# Tuning a minibinder against a SPOR domain-containing protein

The target is a SPOR domain-containing protein from Pigmentiphaga humi, and the starting design is a 91-residue minibinder. Every structure and binding effect here is computed; nothing has been measured.

Target sequence: MKKLVQTALVALGLSVAMACQAAETPEPGQRMSPEQLAQWGQLRSYTAGSSRLRVLPVPPADGEGVLLLSSQDVVGLSRNEVLVVGASEDQVRAAASVPAPVSVQYMAPTGSALLRYAEFGQAVAALKALKTNLPGATVRLPVQWEKTPVPR

Starting binder: DDDDFEEYIEMLDDGDFDEISIEMDATVFLSKILKEYPDADLTFRYPKSGNREVNLFILRKPDTGEIIFLLFDKEDGKLEGYYKLKSDDDD

Co-folded model of the target and the binder:
């Protein structure tokens, strides 16, 4: 007096595992809608100079750096870099001790240094510290806010 | 393996940009421009042509919408190009 066991095997054929995410990844210059922003809730926020920047939870398409959101809900791209112009290599390296960069590339012919950081928050902290420690130099945090005209 | 540098030059020559000549040390000029426009949006790129790499600075002035391209040879720092978005619109 035993019930018949029904066994159903469903074969799930996954034909293609394609990453069609280009339309889902925000691009520099894109303005985000309220609906798009609502999906992410609270975003980590930073003040870089006079700009308030929020970090998106979606990485850039190439996986390098961070996507940012301006106060006007425009998407930007940062490679977690700080640019210093008008200081010697020794001055830059001495001033860049906290936070420590992952790398320093000094371009002597233009008197410029590119400092790369592991995280955006470190780049923002470095921006503030380098402006204070190198007052005679120009210190900027590059962000791509628009689709720059690029080949293809 | 494609050369981005030459494609940038073609784009700038074909677009709504004027090439500007200067007689100034490139490092001094870069510092001057960056200090004159502390609130300009700055993008930094590395276009290359074969073994030659270029440091490309793109500044967008938020108050006027003006766009400036500065291209420096990475090896010798020579200014390869200075381009400004045309302000005259005759279309």
């Amino acid at each position: 007096m035993k019930k018949l066991v029904q066994t159903a095997l469903v074969a799930l054929g996954l034909s293609v595992a394609m990453a069609c995410q280009a339309a889902e990844t925000p691009e520099p210059g894109q303005r985000m809608s309220p609906e798009q922003l609502a999906q992410w809730g609270q975003l980590r926020s930073y003040t870089a100079g006079s700009s308030r920047l929020r970090v998106l939870p979606v990485p850039p398409a190439d996986g390098e750096g961070v996507l940012l959101l301006s106060s006007q809900d425009v998407v930007g791209l940062s490679r977690n870099e700080v640019l210093v112009v008008g200081a010697s290599e020794d001055q830059v390296r001495a001033a860049a001790s906290v936070p420590a960069p992952v790398s320093v590339q000094y371009m002597a012919p233009t008197g410029s240094a590119l400092l790369r950081y592991a995280e955006f928050g470190q780049a923002v902290a470095a921006l503030k510290a380098l402006k204070t420690n190198l007052p005679g130099a120009t210190v900027r945090l590059p962000v791509q806010w628009e689709k720059t005209p690029v080949p293809r | 393996d494609d050369d981005d540098f030459e494609e940038y030059i073609e784009m700038l020559d074909d677009g709504d940009f004027d090439e500007i000549s200067i007689e100034m040390d490139a490092t001094v000029f870069l510092s001057k421009i960056l200090k004159e426009y502390p609130d300009a949006d700055l993008t930094f790129r590395y276009p290359k042509s074969g073994n030659r790499e270029v440091n490309l600075f793109i500044l967008r002035k938020p108050d006027t919408g003006e766009i400036i391209f500065l291209l420096f040879d990475k090896e010798d720092g020579k200014l390869e190009g200075y381009y400004k978005l045309k302000s005259d619109d005759d279309d």

The binder's second strand pairs with the target's backbone at Val143. Its second helix rests on target Val85 and Thr110, while its first helix meets target Pro149 and Pro151. Each trial mutates the binder and is compared with the best design so far, the incumbent.

## Trial 1

Problem: Binder Leu30 packs against target Val85, and Glu75 grazes target Pro109. What happens on changing leucine 30 to serine and glutamate 75 to tyrosine?

Solution: The predicted loss is large, and no reliable bound pose emerges. Small, polar serine probably covers the valine poorly, though either mutation could be responsible.

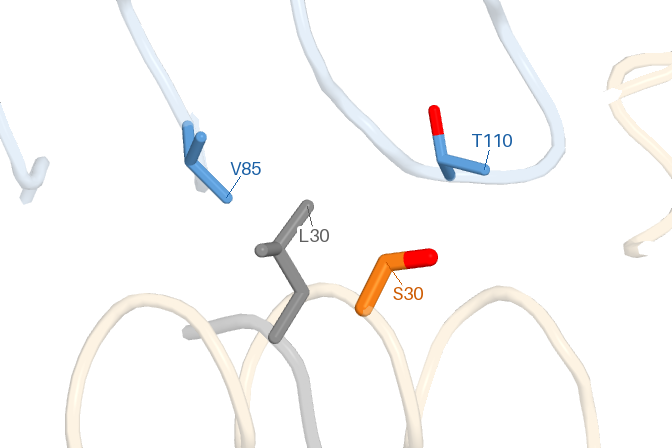
Leucine 30 to serine near target Val85 and Thr110, with the old side chain gray, the new one orange and target residues blue. Dashes in these pictures mark polar contacts in a single prediction; the text counts only contacts that most of the models share.

## Trial 2

Problem: Binder Pro38 and Asn55 only brush target Arg140 and Met107, respectively. How do proline 38 to glutamate and asparagine 55 to leucine fare?

Solution: The pair is predicted to strengthen binding and becomes the incumbent. Glu38 remains peripheral, but Leu55 settles against target Met107 and Thr110. Nonpolar leucine plausibly suits the methionine better than an amide does, although neither mutation is tested alone.

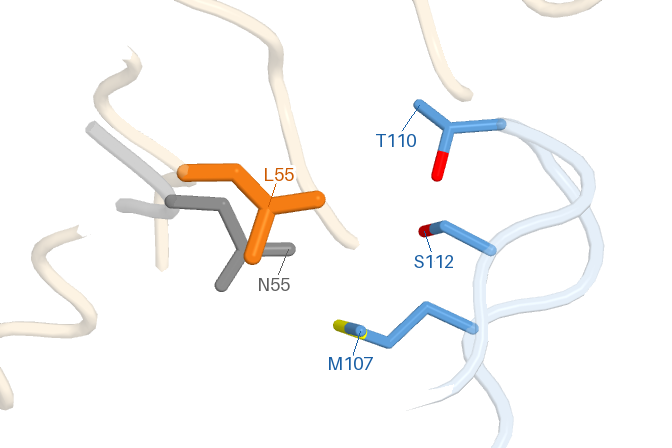
Asparagine 55 to leucine, with target Met107, Thr110 and Ser112.

## Trial 3

Problem: What about aspartate 1 to serine, aspartate 25 to proline and valine 54 to isoleucine, none at a position with lasting target contact?

Solution: Predicted affinity is much higher, and all three carry forward. The new residues also stay off the target, so any effect is presumably indirect. Binder Tyr46 gains hydrogen bonds to target Glu81 and Arg116 and contact with Leu114. Meanwhile, two backbone bonds to target Arg140 lapse, as does binder Leu55's contact with target Thr110.

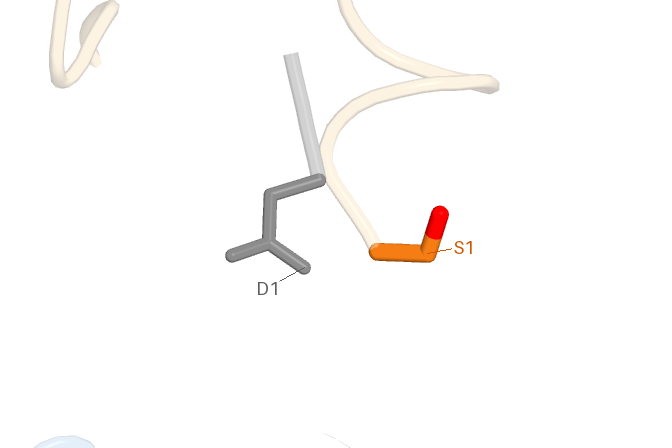
Aspartate 1 to serine, with the old binder laid onto the new pose and no target residue close enough to draw.

## Trial 4

Problem: Binder Ala26 sits against target Thr110, Arg60 forms a salt bridge with target Glu146, and Lys74 skims target Gln105, Met107 and Pro109. What follows from alanine 26 to histidine, arginine 60 to histidine and lysine 74 to tryptophan?

Solution: Together they are predicted to weaken binding sharply. Trp74 lies against target Gln105 and Met107, but His26 leaves the target, and His60 touches target Glu146 without a salt bridge. Mostly neutral histidine is likely a poor substitute for arginine's charge.

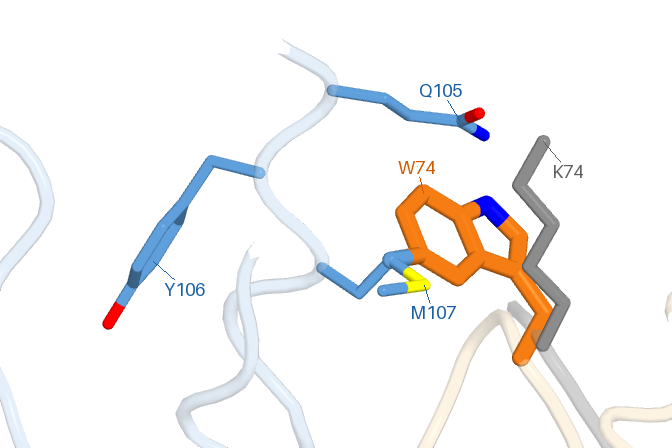
Lysine 74 to tryptophan, with target Gln105, Tyr106 and Met107.

## Trial 5

Problem: Binder Leu30 covers target Val85, while Tyr46 hydrogen-bonds to target Glu81 and Arg116 and leans on Leu114. What do leucine 30 to phenylalanine and tyrosine 46 to alanine do?

Solution: The result is a predicted loss. Phe30 reaches target Leu83, Val85, Thr110 and Ser112, but Ala46 loses touch entirely. The missing tyrosine may outweigh the added packing, or the new ring may displace its neighbors, since binder Ala26 and Thr27 lose interactions with target Thr110.

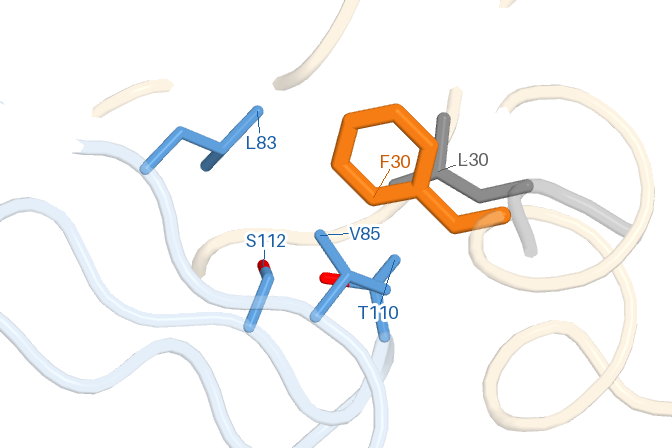
Leucine 30 to phenylalanine, with target Leu83, Val85, Thr110 and Ser112.

## Trial 6

Problem: Neither binder Phe29 nor Asn51 holds a target contact. Do phenylalanine 29 to leucine and asparagine 51 to aspartate matter?

Solution: They are predicted to boost binding, giving a new incumbent. Both remain off the target, so the gain may reflect subtle repositioning. Binder Arg45 now hydrogen-bonds to target Gln144, Leu55 regains target Thr110, and Lys74 meets target Met107, though a few other contacts fade.

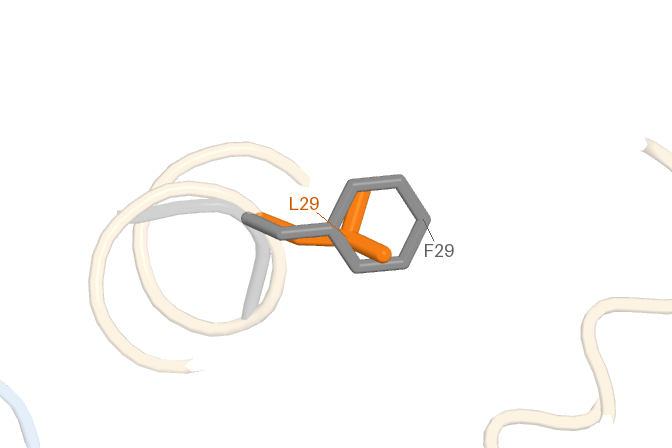
Phenylalanine 29 to leucine, with no target residue close enough to draw.

## Trial 7

Problem: Binder Tyr46 bonds to target Glu81 and Arg116, Glu75 brushes target Pro109, and Leu85 has no lasting contact. What comes of tyrosine 46 to arginine, glutamate 75 to leucine and leucine 85 to glutamine?

Solution: The set is predicted to be harmless but no better, so the incumbent stays. Arg46 forms a salt bridge with target Glu81 and a hydrogen bond with Gln105, yet sits near the positive Arg116. Attraction and repulsion may cancel.

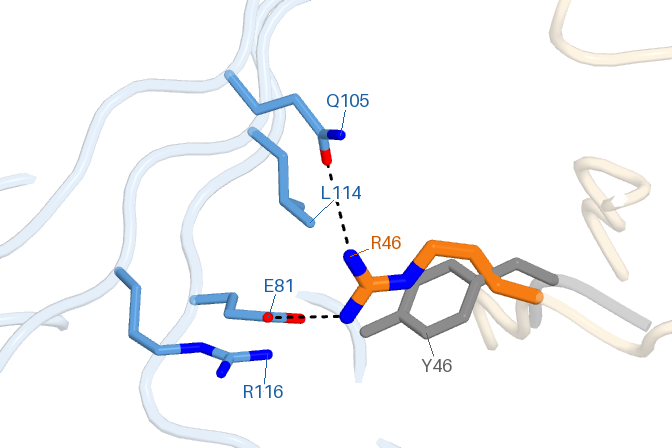
Tyrosine 46 to arginine, with target Glu81, Gln105, Leu114 and Arg116.

## Trial 8

Problem: Binder Ser1 is clear of the target, and Asp76 grazes target Pro109. What is the effect of serine 1 to aspartate and aspartate 76 to asparagine?

Solution: Predicted affinity is about the same, and neither is kept. Both positions remain peripheral. Undoing the serine at no apparent cost suggests it contributed little to the gain in trial 3.

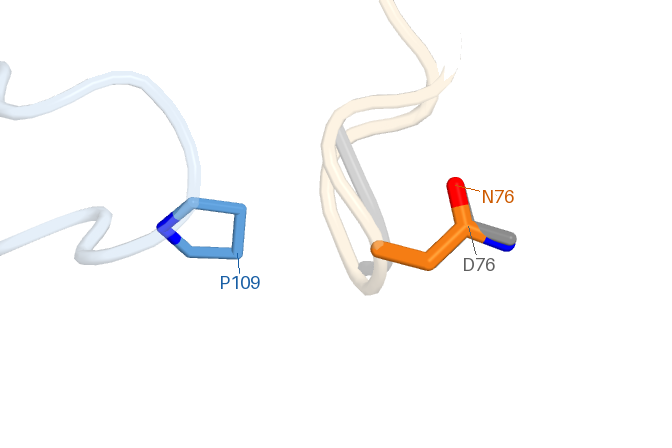
Aspartate 76 to asparagine, with target Pro109.

## Trial 9

Problem: Binder Tyr8 rests on target Pro149 and Ala26 on target Thr110, while Leu12 has no lasting contact. How do tyrosine 8 to valine, leucine 12 to aspartate and alanine 26 to leucine play out?

Solution: They are predicted to diminish binding greatly. The pose shifts, and none of the new residues holds the target. As with histidine earlier, position 26 may lack room for a larger side chain, while Asp12 could unsettle the first helix.

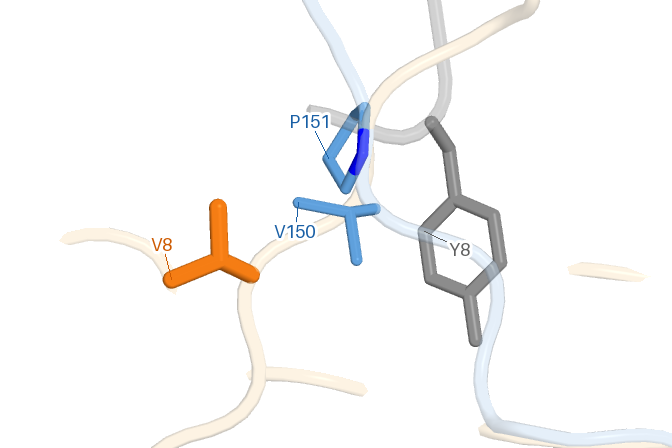
Tyrosine 8 to valine, with the old binder laid onto the new pose and target Val150 and Pro151 drawn.

## Trial 10

Problem: Binder Leu42 nestles against target Arg140 and Pro142 and pairs backbones with Val143; Gly77 skims target Pro109. What about leucine 42 to aspartate and glycine 77 to tyrosine?

Solution: Predicted affinity is far lower, with no dependable pose. Despite the nearby arginine, aspartate probably disfavors the strand and its nonpolar packing. Replacing the flexible glycine may also hurt.

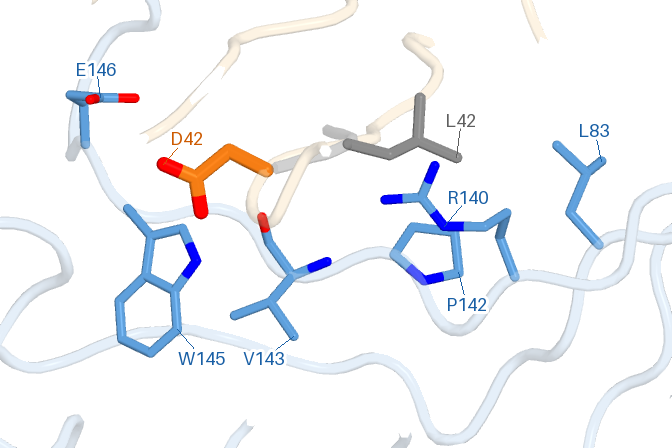
Leucine 42 to aspartate, with the variant laid onto the earlier pose beside target Leu83, Arg140, Pro142, Val143, Trp145 and Glu146.

## Trial 11

Problem: Binder Tyr8 and Phe72 lie against target Pro149 and Thr110, respectively. What happens with tyrosine 8 to asparagine and phenylalanine 72 to methionine?

Solution: The pair is predicted to be harmful. Both contacts survive, but binder Ala26 slips off target Thr110 and Phe69 off target Pro151. Broad aromatic rings may support this packing better than their replacements do.

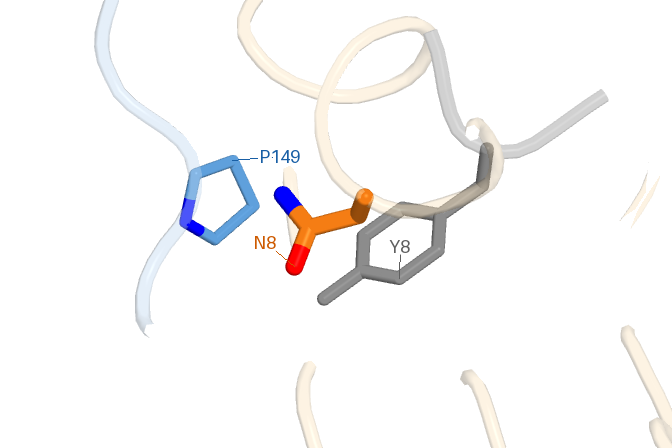
Tyrosine 8 to asparagine, with the old binder laid onto the new pose and target Pro149 drawn.

## Trial 12

Problem: Binder Phe17 packs against target Pro151, and Leu59 brushes target Arg140. How do phenylalanine 17 to leucine and leucine 59 to phenylalanine compare?

Solution: They are predicted to weaken binding. Neither new residue keeps contact, and binder Phe69 also leaves target Pro151. Aromatic faces stack well on proline, which may explain part of the loss.

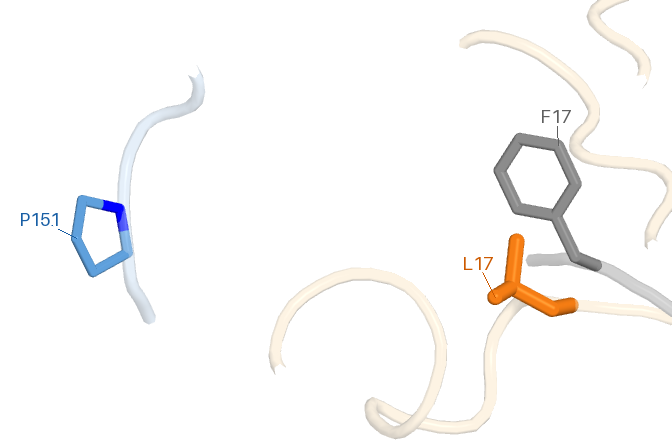
Phenylalanine 17 to leucine, with target Pro151.

## Trial 13

Problem: Binder Asp41 touches target Trp145, Arg45 bonds to target Gln144, and Asp76 grazes target Pro109. What follows from aspartate 41 to glutamate, arginine 45 to alanine and aspartate 76 to tyrosine?

Solution: A large predicted loss follows, despite new contacts from the binder's amino-terminal end. Glu41 and Tyr76 keep their predecessors' contacts, but Ala45 cannot bond to target Gln144. Binder Thr43 leaves that glutamine too, and Tyr46 releases target Glu81, suggesting a loosened polar network.

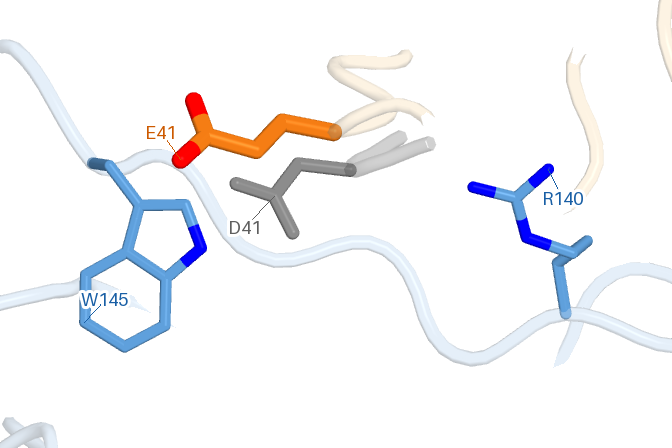
Aspartate 41 to glutamate, with target Arg140 and Trp145.

## Trial 14

Problem: Binder Met11 covers target Val150 and Pro151, Lys74 meets target Met107, and Glu75 skims target Pro109. What do methionine 11 to arginine, lysine 74 to tyrosine and glutamate 75 to lysine bring?

Solution: Predicted affinity drops steeply. Arg11 keeps target Val150 and trades packing on Pro151 for a bond to its backbone, while the other two keep their contacts. Binder Arg45 and Tyr46 lose their hydrogen bonds, which may matter, but the local contacts do not explain why.

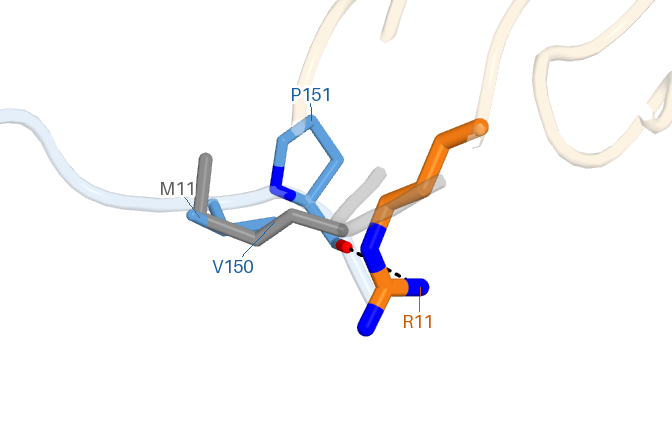
Methionine 11 to arginine, with the old binder laid onto the new pose and target Val150 and Pro151 drawn.

## Trial 15

Problem: Binder Leu42 engages target Arg140, Pro142 and Val143, whereas binder Leu85 stays off the interface. What is the effect of leucine 42 to tyrosine and leucine 85 to alanine?

Solution: The pair is predicted to be very harmful. The pose moves, Tyr42 merely brushes target Val143 and Gln144, and the backbone pairing disappears. Tyrosine is probably too bulky here. Given the aspartate result, this site seems to need both moderate size and nonpolar character.

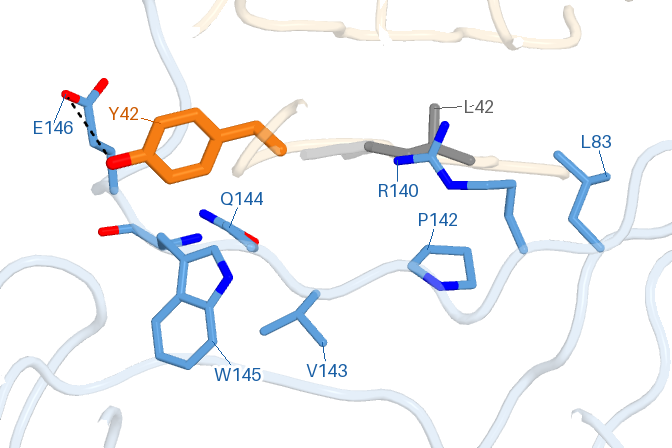
Leucine 42 to tyrosine, with target Leu83, Arg140, Pro142, Val143, Gln144, Trp145 and Glu146.

## The resulting design

The best design comes from trial 6 and includes the mutations of trials 2 and 3. Its predicted binding is far stronger than the start's, with a confidently modelled interface.

Final binder: SDDDFEEYIEMLDDGDFDEISIEMPATVLLSKILKEYEDADLTFRYPKSGDREILLFILRKPDTGEIIFLLFDKEDGKLEGYYKLKSDDDD

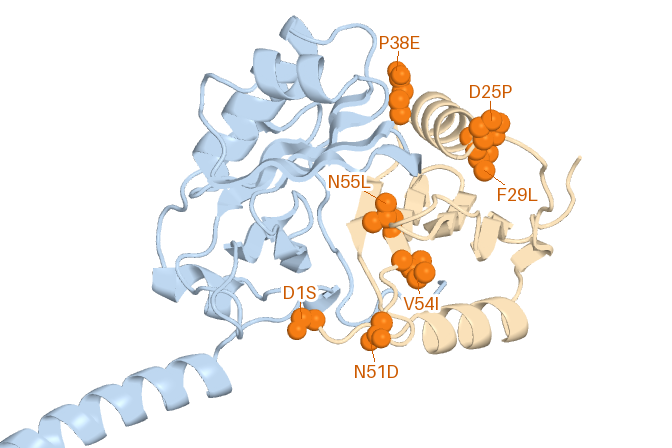
The final complex, with the target pale blue, the binder pale orange and side chains that differ from the start as orange spheres.

## What this target wants

The predictions favor a binder strand paired with target Val143, with leucine at binder position 42 against target Arg140 and Pro142. They favor nonpolar cover elsewhere: binder Leu30 on target Val85, Leu55 on target Met107, and small Ala26 and aromatic Phe72 on target Thr110. Binder Tyr8, Met11, Phe17 and Phe69 suit the target's Pro149 to Pro151 stretch.

Among polar contacts, they favor binder Arg45 for target Gln144, Arg60 for target Glu146, and a long hydrogen-bonding side chain at position 46, tyrosine or arginine, for target Glu81.

Because mutations came in groups, individual blame is uncertain. Still, the predictions argue against charge or bulk at binder position 42, larger residues at 26, serine at 30, alanine at 45 or 46, and removing the rings that face the target's prolines.